# Redesigning a minibinder against a DUF1292 protein

Our target was a DUF1292 domain-containing protein from Clostridiaceae.

Target sequence: MEKTINVLDEKGNPIQLDIIDVLNVENNQYVIVGAQNSDEAYAYRAIPKGKEVEYVSIGEGAEFNKVLNAYNEKHKDEE

Starting binder: DRLRELVKKEGGYLERVDIDFDVPLSEFDELVRRYGEYEARRIIKDEARRRARERGLRPMIINIRIRREGDKINVRISGWFFKPKEENQ

A model of the two together, with the target as the first chain:
Amino acid sequence: MEKTINVLDEKGNPIQLDIIDVLNVENNQYVIVGAQNSDEAYAYRAIPKGKEVEYVSIGEGAEFNKVLNAYNEKHKDEE
Amino acid sequence: DRLRELVKKEGGYLERVDIDFDVPLSEFDELVRRYGEYEARRIIKDEARRRARERGLRPMIINIRIRREGDKINVRISGWFFKPKEENQ
Repeated sequence: MEKTINVLDEKGNPIQLDIIDVLNVENNQYVIVGAQNSDEAYAYRAIPKGKEVEYVSIGEGAEFNKVLNAYNEKHKDEE
Repeated sequence: DRLRELVKKEGGYLERVDIDFDVPLSEFDELVRRYGEYEARRIIKDEARRRARERGLRPMIINIRIRREGDKINVRISGWFFKPKEENQ
């Protein structure tokens, strides 16, 4: 069964996204998530905040590229 | 995961792509006036997706960034896109 997270959109409204994958890159944890009715996915950094986890966007720079590479490496043998 | 199932099913490959374009700030402000900021941003993000699809690229793991640059809004869609194999053979 898929697990989900809630993130805030740019207006502060919660949206629910399915967790498609979880990655560990260096000392950070990331999630690849997407809406149930979409083939699109996005990456968030998971930050422990005591008993909860905060999910933050990571932009489109070097951190995003590292996550993209990690996803590809993890799944390269699934062709 | 369902993203990998799509790639396997379609027989294509992933391509790392960045696409940038600008929207005049006045045009964006008109969209905000007519539809509100959330919808205006969604319309702009959909335009980014459309431009990728014009190149035969389907968004998979992406980020869409909207940034004001003076009198323009710069839009960038980046990430892994799925590109089908050429099938005209």

All structures and binding effects here were predicted by computation, and none is an experimental finding.

## The binder's helices and nearby strand positions

Following R2Y and P59N, the first mutant was predicted to bind far more weakly than the starting design, our baseline. Binder Arg2 had formed a salt bridge with target Asp18, rested against Ile20 and hydrogen-bonded to the backbone of Gly34 and Ala35. Tyrosine kept none of that, and the binder's neighbouring Asp1 lost contacts too. Binder Asn59 gave up proline's packing against target Glu40. Losing the arginine probably hurt, though either change could have contributed.

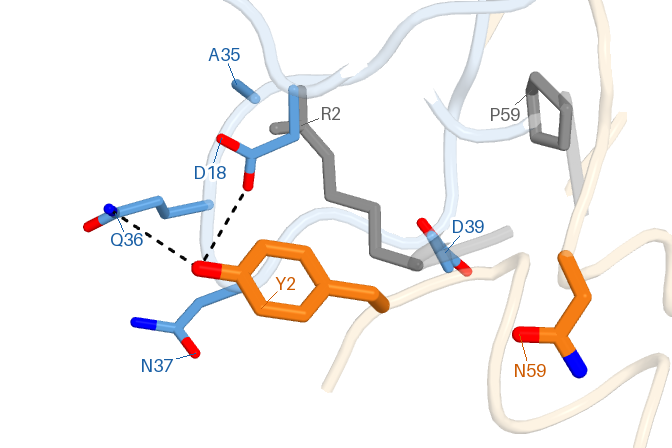
R2Y and P59N near target Asp18, Ala35 and Asp39, with the old binder laid onto the new pose, old side chains gray, new ones orange and target residues blue. Each close-up shows one of several predicted models, with close polar atoms joined by dashes; the text counts only contacts that most of the models share.

Predicted engagement of the target by the R16K, Y38I mutant persisted almost unchanged, and we kept the baseline. Binder Lys16 still touched target Leu68, and hydrogen-bonded to Asn69 where arginine had used Asn65. Binder Ile38 lay against target Lys11, as tyrosine had. Each replacement apparently did much the same job.

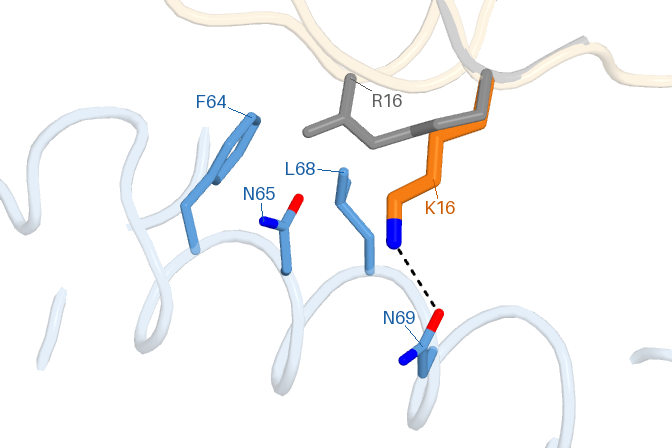
R16K beside target Asn65, Leu68 and Asn69.

The computed affinity of the K8S, R41H mutant came out about even with the baseline, which stayed. Binder Lys8 had only grazed the target's acidic tail, so serine had little to lose. Binder Arg41, however, had a salt bridge to target Glu10, and histidine made no lasting contact. That bridge seemed dispensable, perhaps because binder Lys45 also paired with the same glutamate.

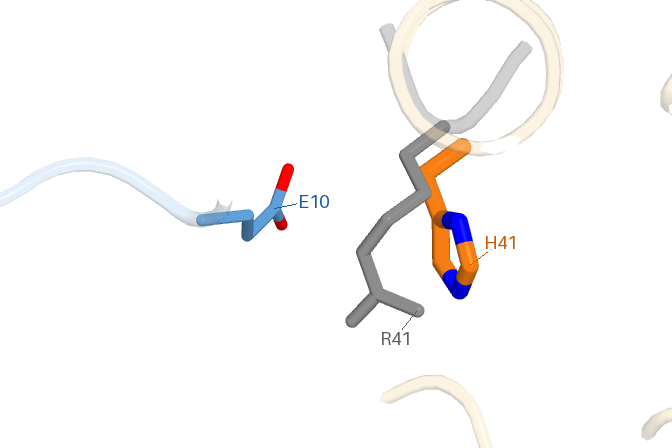
R41H beside target Glu10.

## The binder's sheet and its flanks

Once S78I and W80L were introduced, the modelled interaction strengthened. Both sat on the binder's third strand. Ser78 had scarcely reached the target, whereas isoleucine settled against target Glu60. Binder Leu80 traded tryptophan's packing and backbone hydrogen bond at target Leu68 for contact with Tyr71, while keeping Asn72.

Nearby, binder Arg16 gained a hydrogen bond to target Asn69, binder Asn63 gained one to the backbone of target Gly59, and binder Arg76 came against target Glu60. Redistributing the bulk may have seated the sheet better, though we could not credit either change alone. This mutant became the baseline.

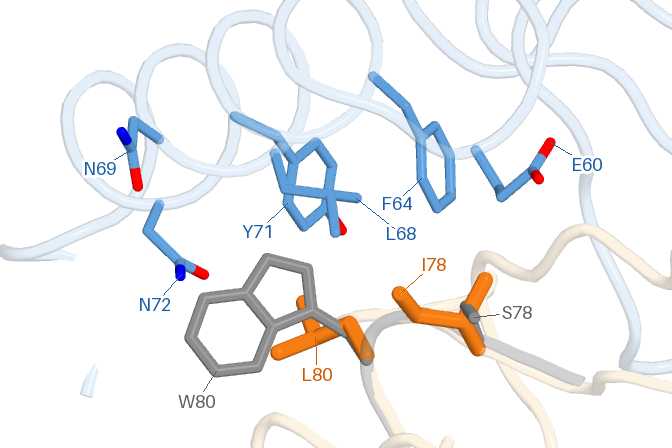
S78I and W80L with target Glu60, Phe64, Leu68, Tyr71 and Asn72.

Following R41N, I62Y, R76N and L80W, predicted binding was far weaker, and the changes were dropped. No reliable bound arrangement emerged, so we could only ask what had been there before. Binder Ile62 had paired its backbone with target Ala41 and leaned on Tyr42, while binder Arg41 and Arg76 had bridged to target Glu10 and Glu60. Removing both charges while adding bulk at positions 62 and 80 offered several possible causes.

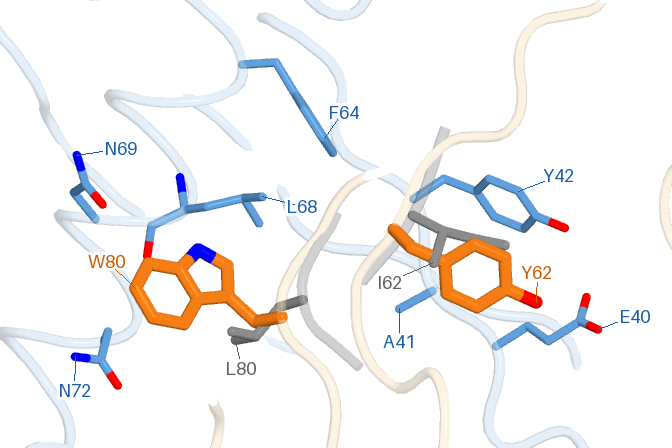
I62Y and L80W with target Ala41, Tyr42, Leu68 and Asn72.

Modelled engagement by the L6F, Y38F, I61L, R76K mutant waned, so the baseline held. Binder Leu61 actually touched more of the target than isoleucine had, adding Ala41 and Tyr42, and binder Phe38 added target Glu10. But binder Phe6 let go of target Asp39, and binder Lys76, though still positive, lost the salt bridge to target Glu60. Those losses may have outweighed the extra contacts.

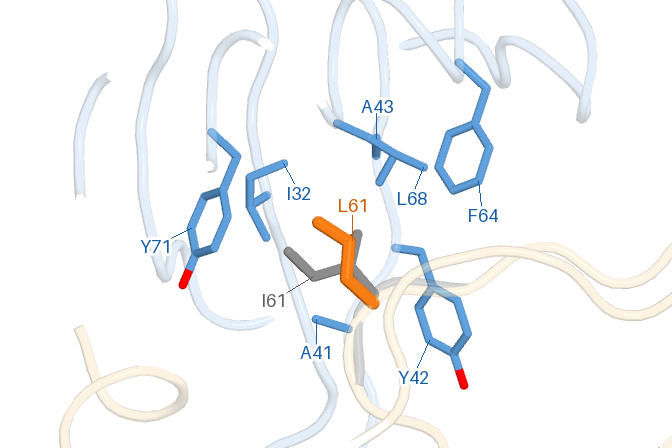
I61L among target Ile32, Ala41, Tyr42, Leu68 and Tyr71.

The expected affinity of the R4M, Q89N mutant came out roughly level with the baseline, and neither change was kept. Binder Met4 lay against target Tyr71 and His75 just as arginine had, suggesting that this contact needed no positive charge. The binder's last residue had no stable contact before or after.

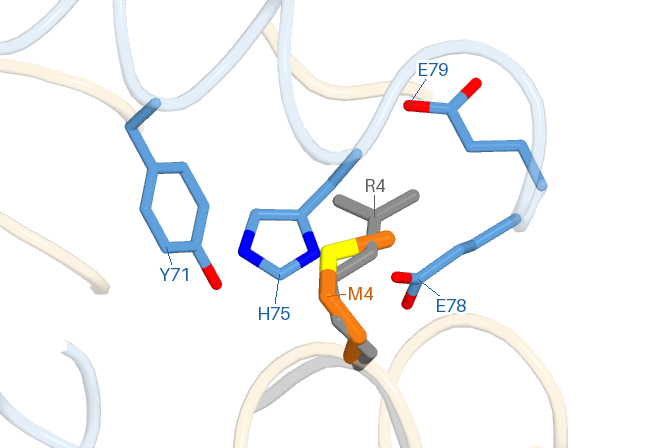
R4M near target Tyr71, His75 and Glu78.

Once R16E, I61P, N63Y and R65Y went in, the predicted interaction weakened sharply, with no trustworthy placement of the binder, and we kept the baseline. Binder Ile61 had nestled among target Ile32, Leu68 and Tyr71, between the residues whose backbones paired with target Ala41. Proline, with its constrained ring and missing amide hydrogen, could have distorted that strand. The other changes removed binder side chains that had bonded to target Asn69, Gly59 and Glu60, and made the binder more negative against an acidic partner.

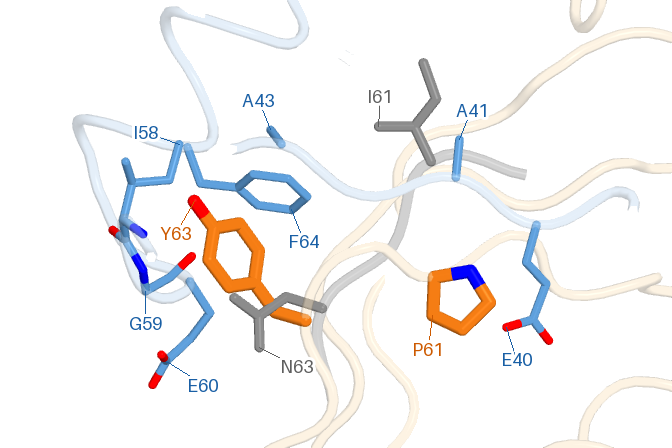
N63Y and I61P laid onto the earlier design's pose, near target Ala41, Gly59, Glu60 and Phe64.

Following I61K and R65F, the binder was expected to bind far more weakly, and the mutant was set aside. Here the binder sat differently. Its Lys61 left the hydrophobic patch and merely brushed target Glu78. Its Phe65, replacing an arginine that had paired with target Glu60, now occupied that patch, against Ile32, Ala41, Tyr42, Phe64 and Leu68. The likely lesson was that this surface preferred a nonpolar group to a buried charge.

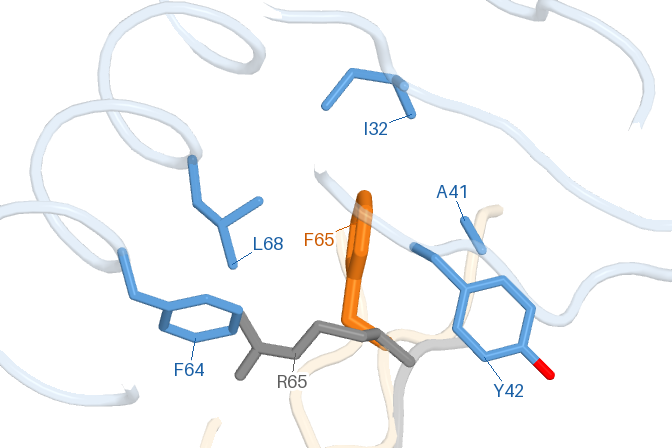
R65F among target Ile32, Ala41, Tyr42, Phe64 and Leu68, with the old binder laid onto the new pose.

## The paired strand and surrounding contacts

Computed engagement by the R41Y, I62M mutant waned, leaving the baseline in place. Binder Tyr41 lost the bridge to target Glu10. Binder Met62 kept the backbone bond to target Ala41 and the contact with Tyr42, and added Glu40. Since that bridge had seemed dispensable earlier, suspicion fell on exchanging a branched, strand-favoring isoleucine for flexible methionine, but the contacts did not explain the decline.

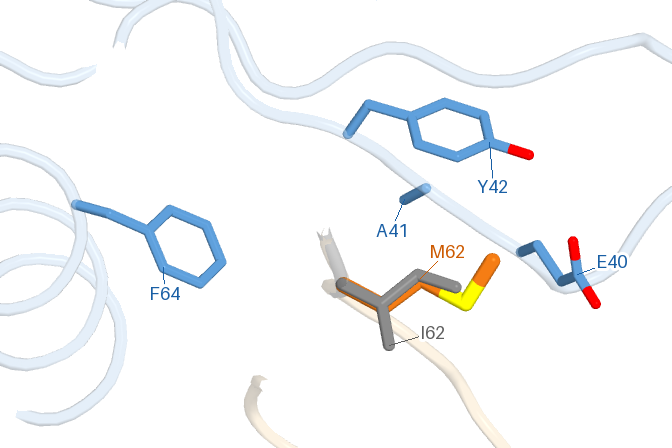
I62M beside target Glu40, Ala41 and Tyr42.

The predicted affinity of the L3I, R4L, R16K, R41Y mutant came out about even, so nothing carried forward. Binder Ile3 retained target Ile20, binder Leu4 kept target His75 while exchanging Tyr71 for Glu78, and binder Lys16 hydrogen-bonded to target Asn65 and Asn69. Binder Tyr41 again made no lasting contact, this time with no net cost, which pointed further toward I62M in the previous mutant.

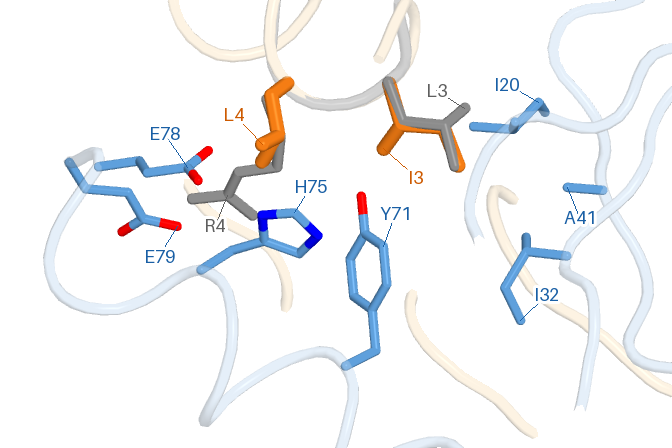
R4L and L3I with target Ile20, Tyr71, His75 and Glu78.

Once I61M and R65Y were introduced, the computed interaction weakened, and both were discarded. Binder Met61 still covered the hydrophobic patch. Binder Tyr65 lay along the target loop from Gly59 to Gly61 and bonded to the backbone of Ile58, but could not replace the salt bridge to Glu60. Binder Asn63 switched backbone partners, and binder Leu3 left target Ile20. The lost charge pair and these shifts were plausible costs.

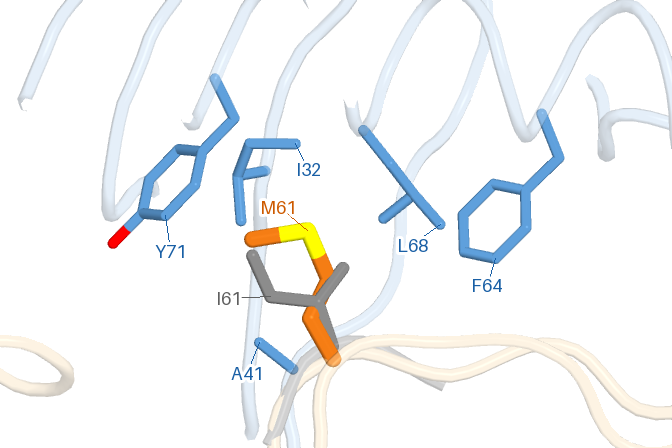
I61M among target Ile32, Ala41, Leu68 and Tyr71.

Following M60L and R76Q, modelled binding was weaker, and the baseline stood. Binder Leu60 preserved the backbone hydrogen bond to target Ala41. Binder Gln76 hardly reached target Glu60, where arginine had supplied both packing and a salt bridge. That loss was the more visible explanation, and it echoed the mutant containing R76K.

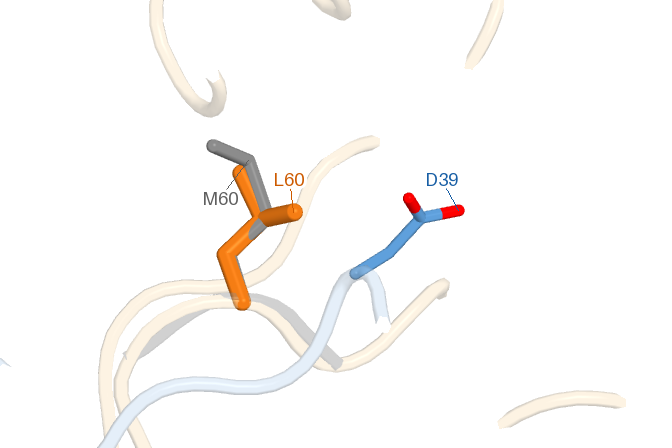
M60L near target Asp39.

Predicted engagement by the M60F, I61M, R76L, I78V mutant fell steeply, so we kept none of it. Binder Phe60 and Met61 both added nonpolar contacts. Yet binder Leu76 and Val78 both lost target Glu60, and binder Arg2, though unchanged, lost its hold on target Ile20, Gly34 and Ala35. Extra packing in the middle apparently could not make up for losses on either side.

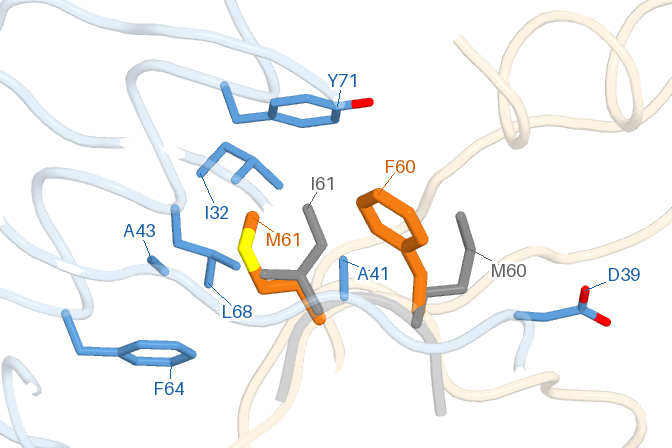
I61M and M60F with target Ile32, Ala41, Phe64, Leu68 and Tyr71.

## The binder's amino-terminal helix

The computed affinity of the R4M, K9R, F82L, K85R mutant came out ahead, and all four changes entered the baseline. Binder Met4 kept target Tyr71 and His75 and added Glu78, which binder Lys8 now also lay against. The other three positions had no stable target contact before or after. Recall that R4M had brought no gain alongside Q89N. Indirect effects on the binder's shape were therefore possible, and the contacts did not fully explain the improvement.

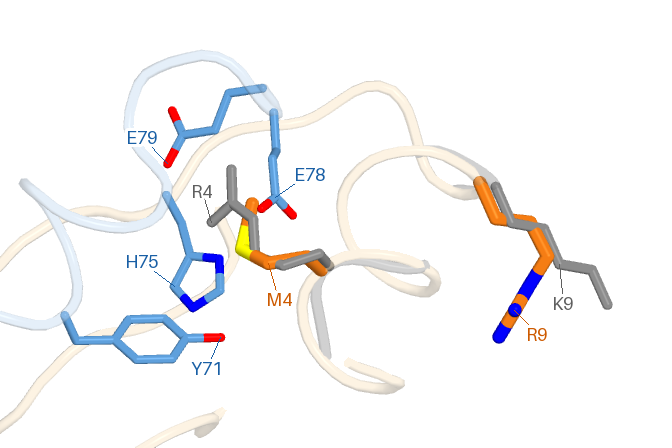
R4M and K9R with target Tyr71, His75, Glu78 and Glu79.

Once D1H and R2V were introduced, the predicted interaction weakened, and the new baseline held. Binder Asp1 had sat close to target Asp21, so removing its charge might have relieved repulsion. But histidine lost its hydrogen bonds to target Tyr71 and His75, and binder Val2 kept none of arginine's contacts. As in the first mutant, disturbing this end of the binder appeared costly.

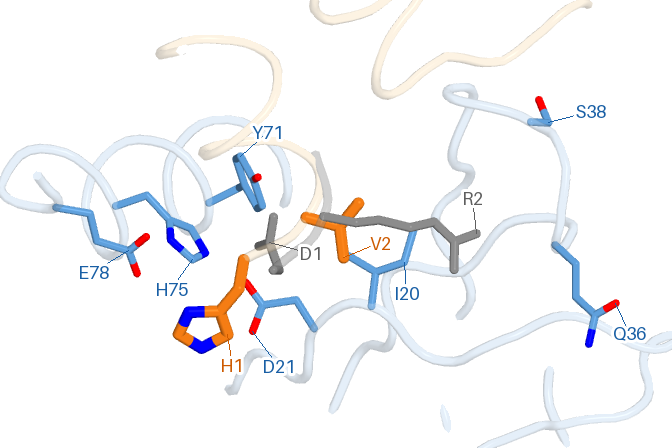
D1H and R2V near target Ile20, Asp21, Tyr71 and His75.

## The whole interface

The best design carried R4M, K9R, S78I, W80L, F82L and K85R. It was predicted to bind far better than the start, in a confidently modelled complex.

Final binder: DRLMELVKREGGYLERVDIDFDVPLSEFDELVRRYGEYEARRIIKDEARRRARERGLRPMIINIRIRREGDKINVRIIGLFLKPREENQ

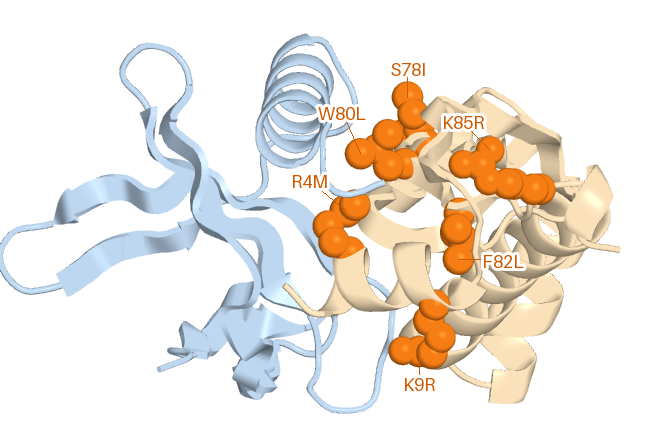
The final complex, with the target pale blue, the binder pale orange and side chains that differ from the start as orange spheres.

So what did this target want? Because changes always came in groups, the preferences at single positions remained inferences. At the centre, the predictions favored a binder strand whose residues 60 and 62 paired through their backbones with target Ala41, with binder Ile61 against target Ile32, Leu68 and Tyr71, and binder Ile62 against target Tyr42. Beside it, they favored the aliphatic pair Ile78 and Leu80 on the binder.

Around that core, they favored binder arginines at 65 and 76 facing target Glu60, alongside the untested Arg67, with binder Asn63 bonding to the same loop. They also favored binder Arg2, which combined a salt bridge, packing and hydrogen bonds to the target backbone. Binder positions 4, 16, 38 and 41 were more forgiving.

The predictions argued against proline or a charge at binder position 61, and against giving up the arginines at 2, 65 or 76. Even mutants with other nonpolar residues at 60, 61 or 62 fell behind, often while touching more of the target, so added contacts alone were a poor guide to predicted affinity.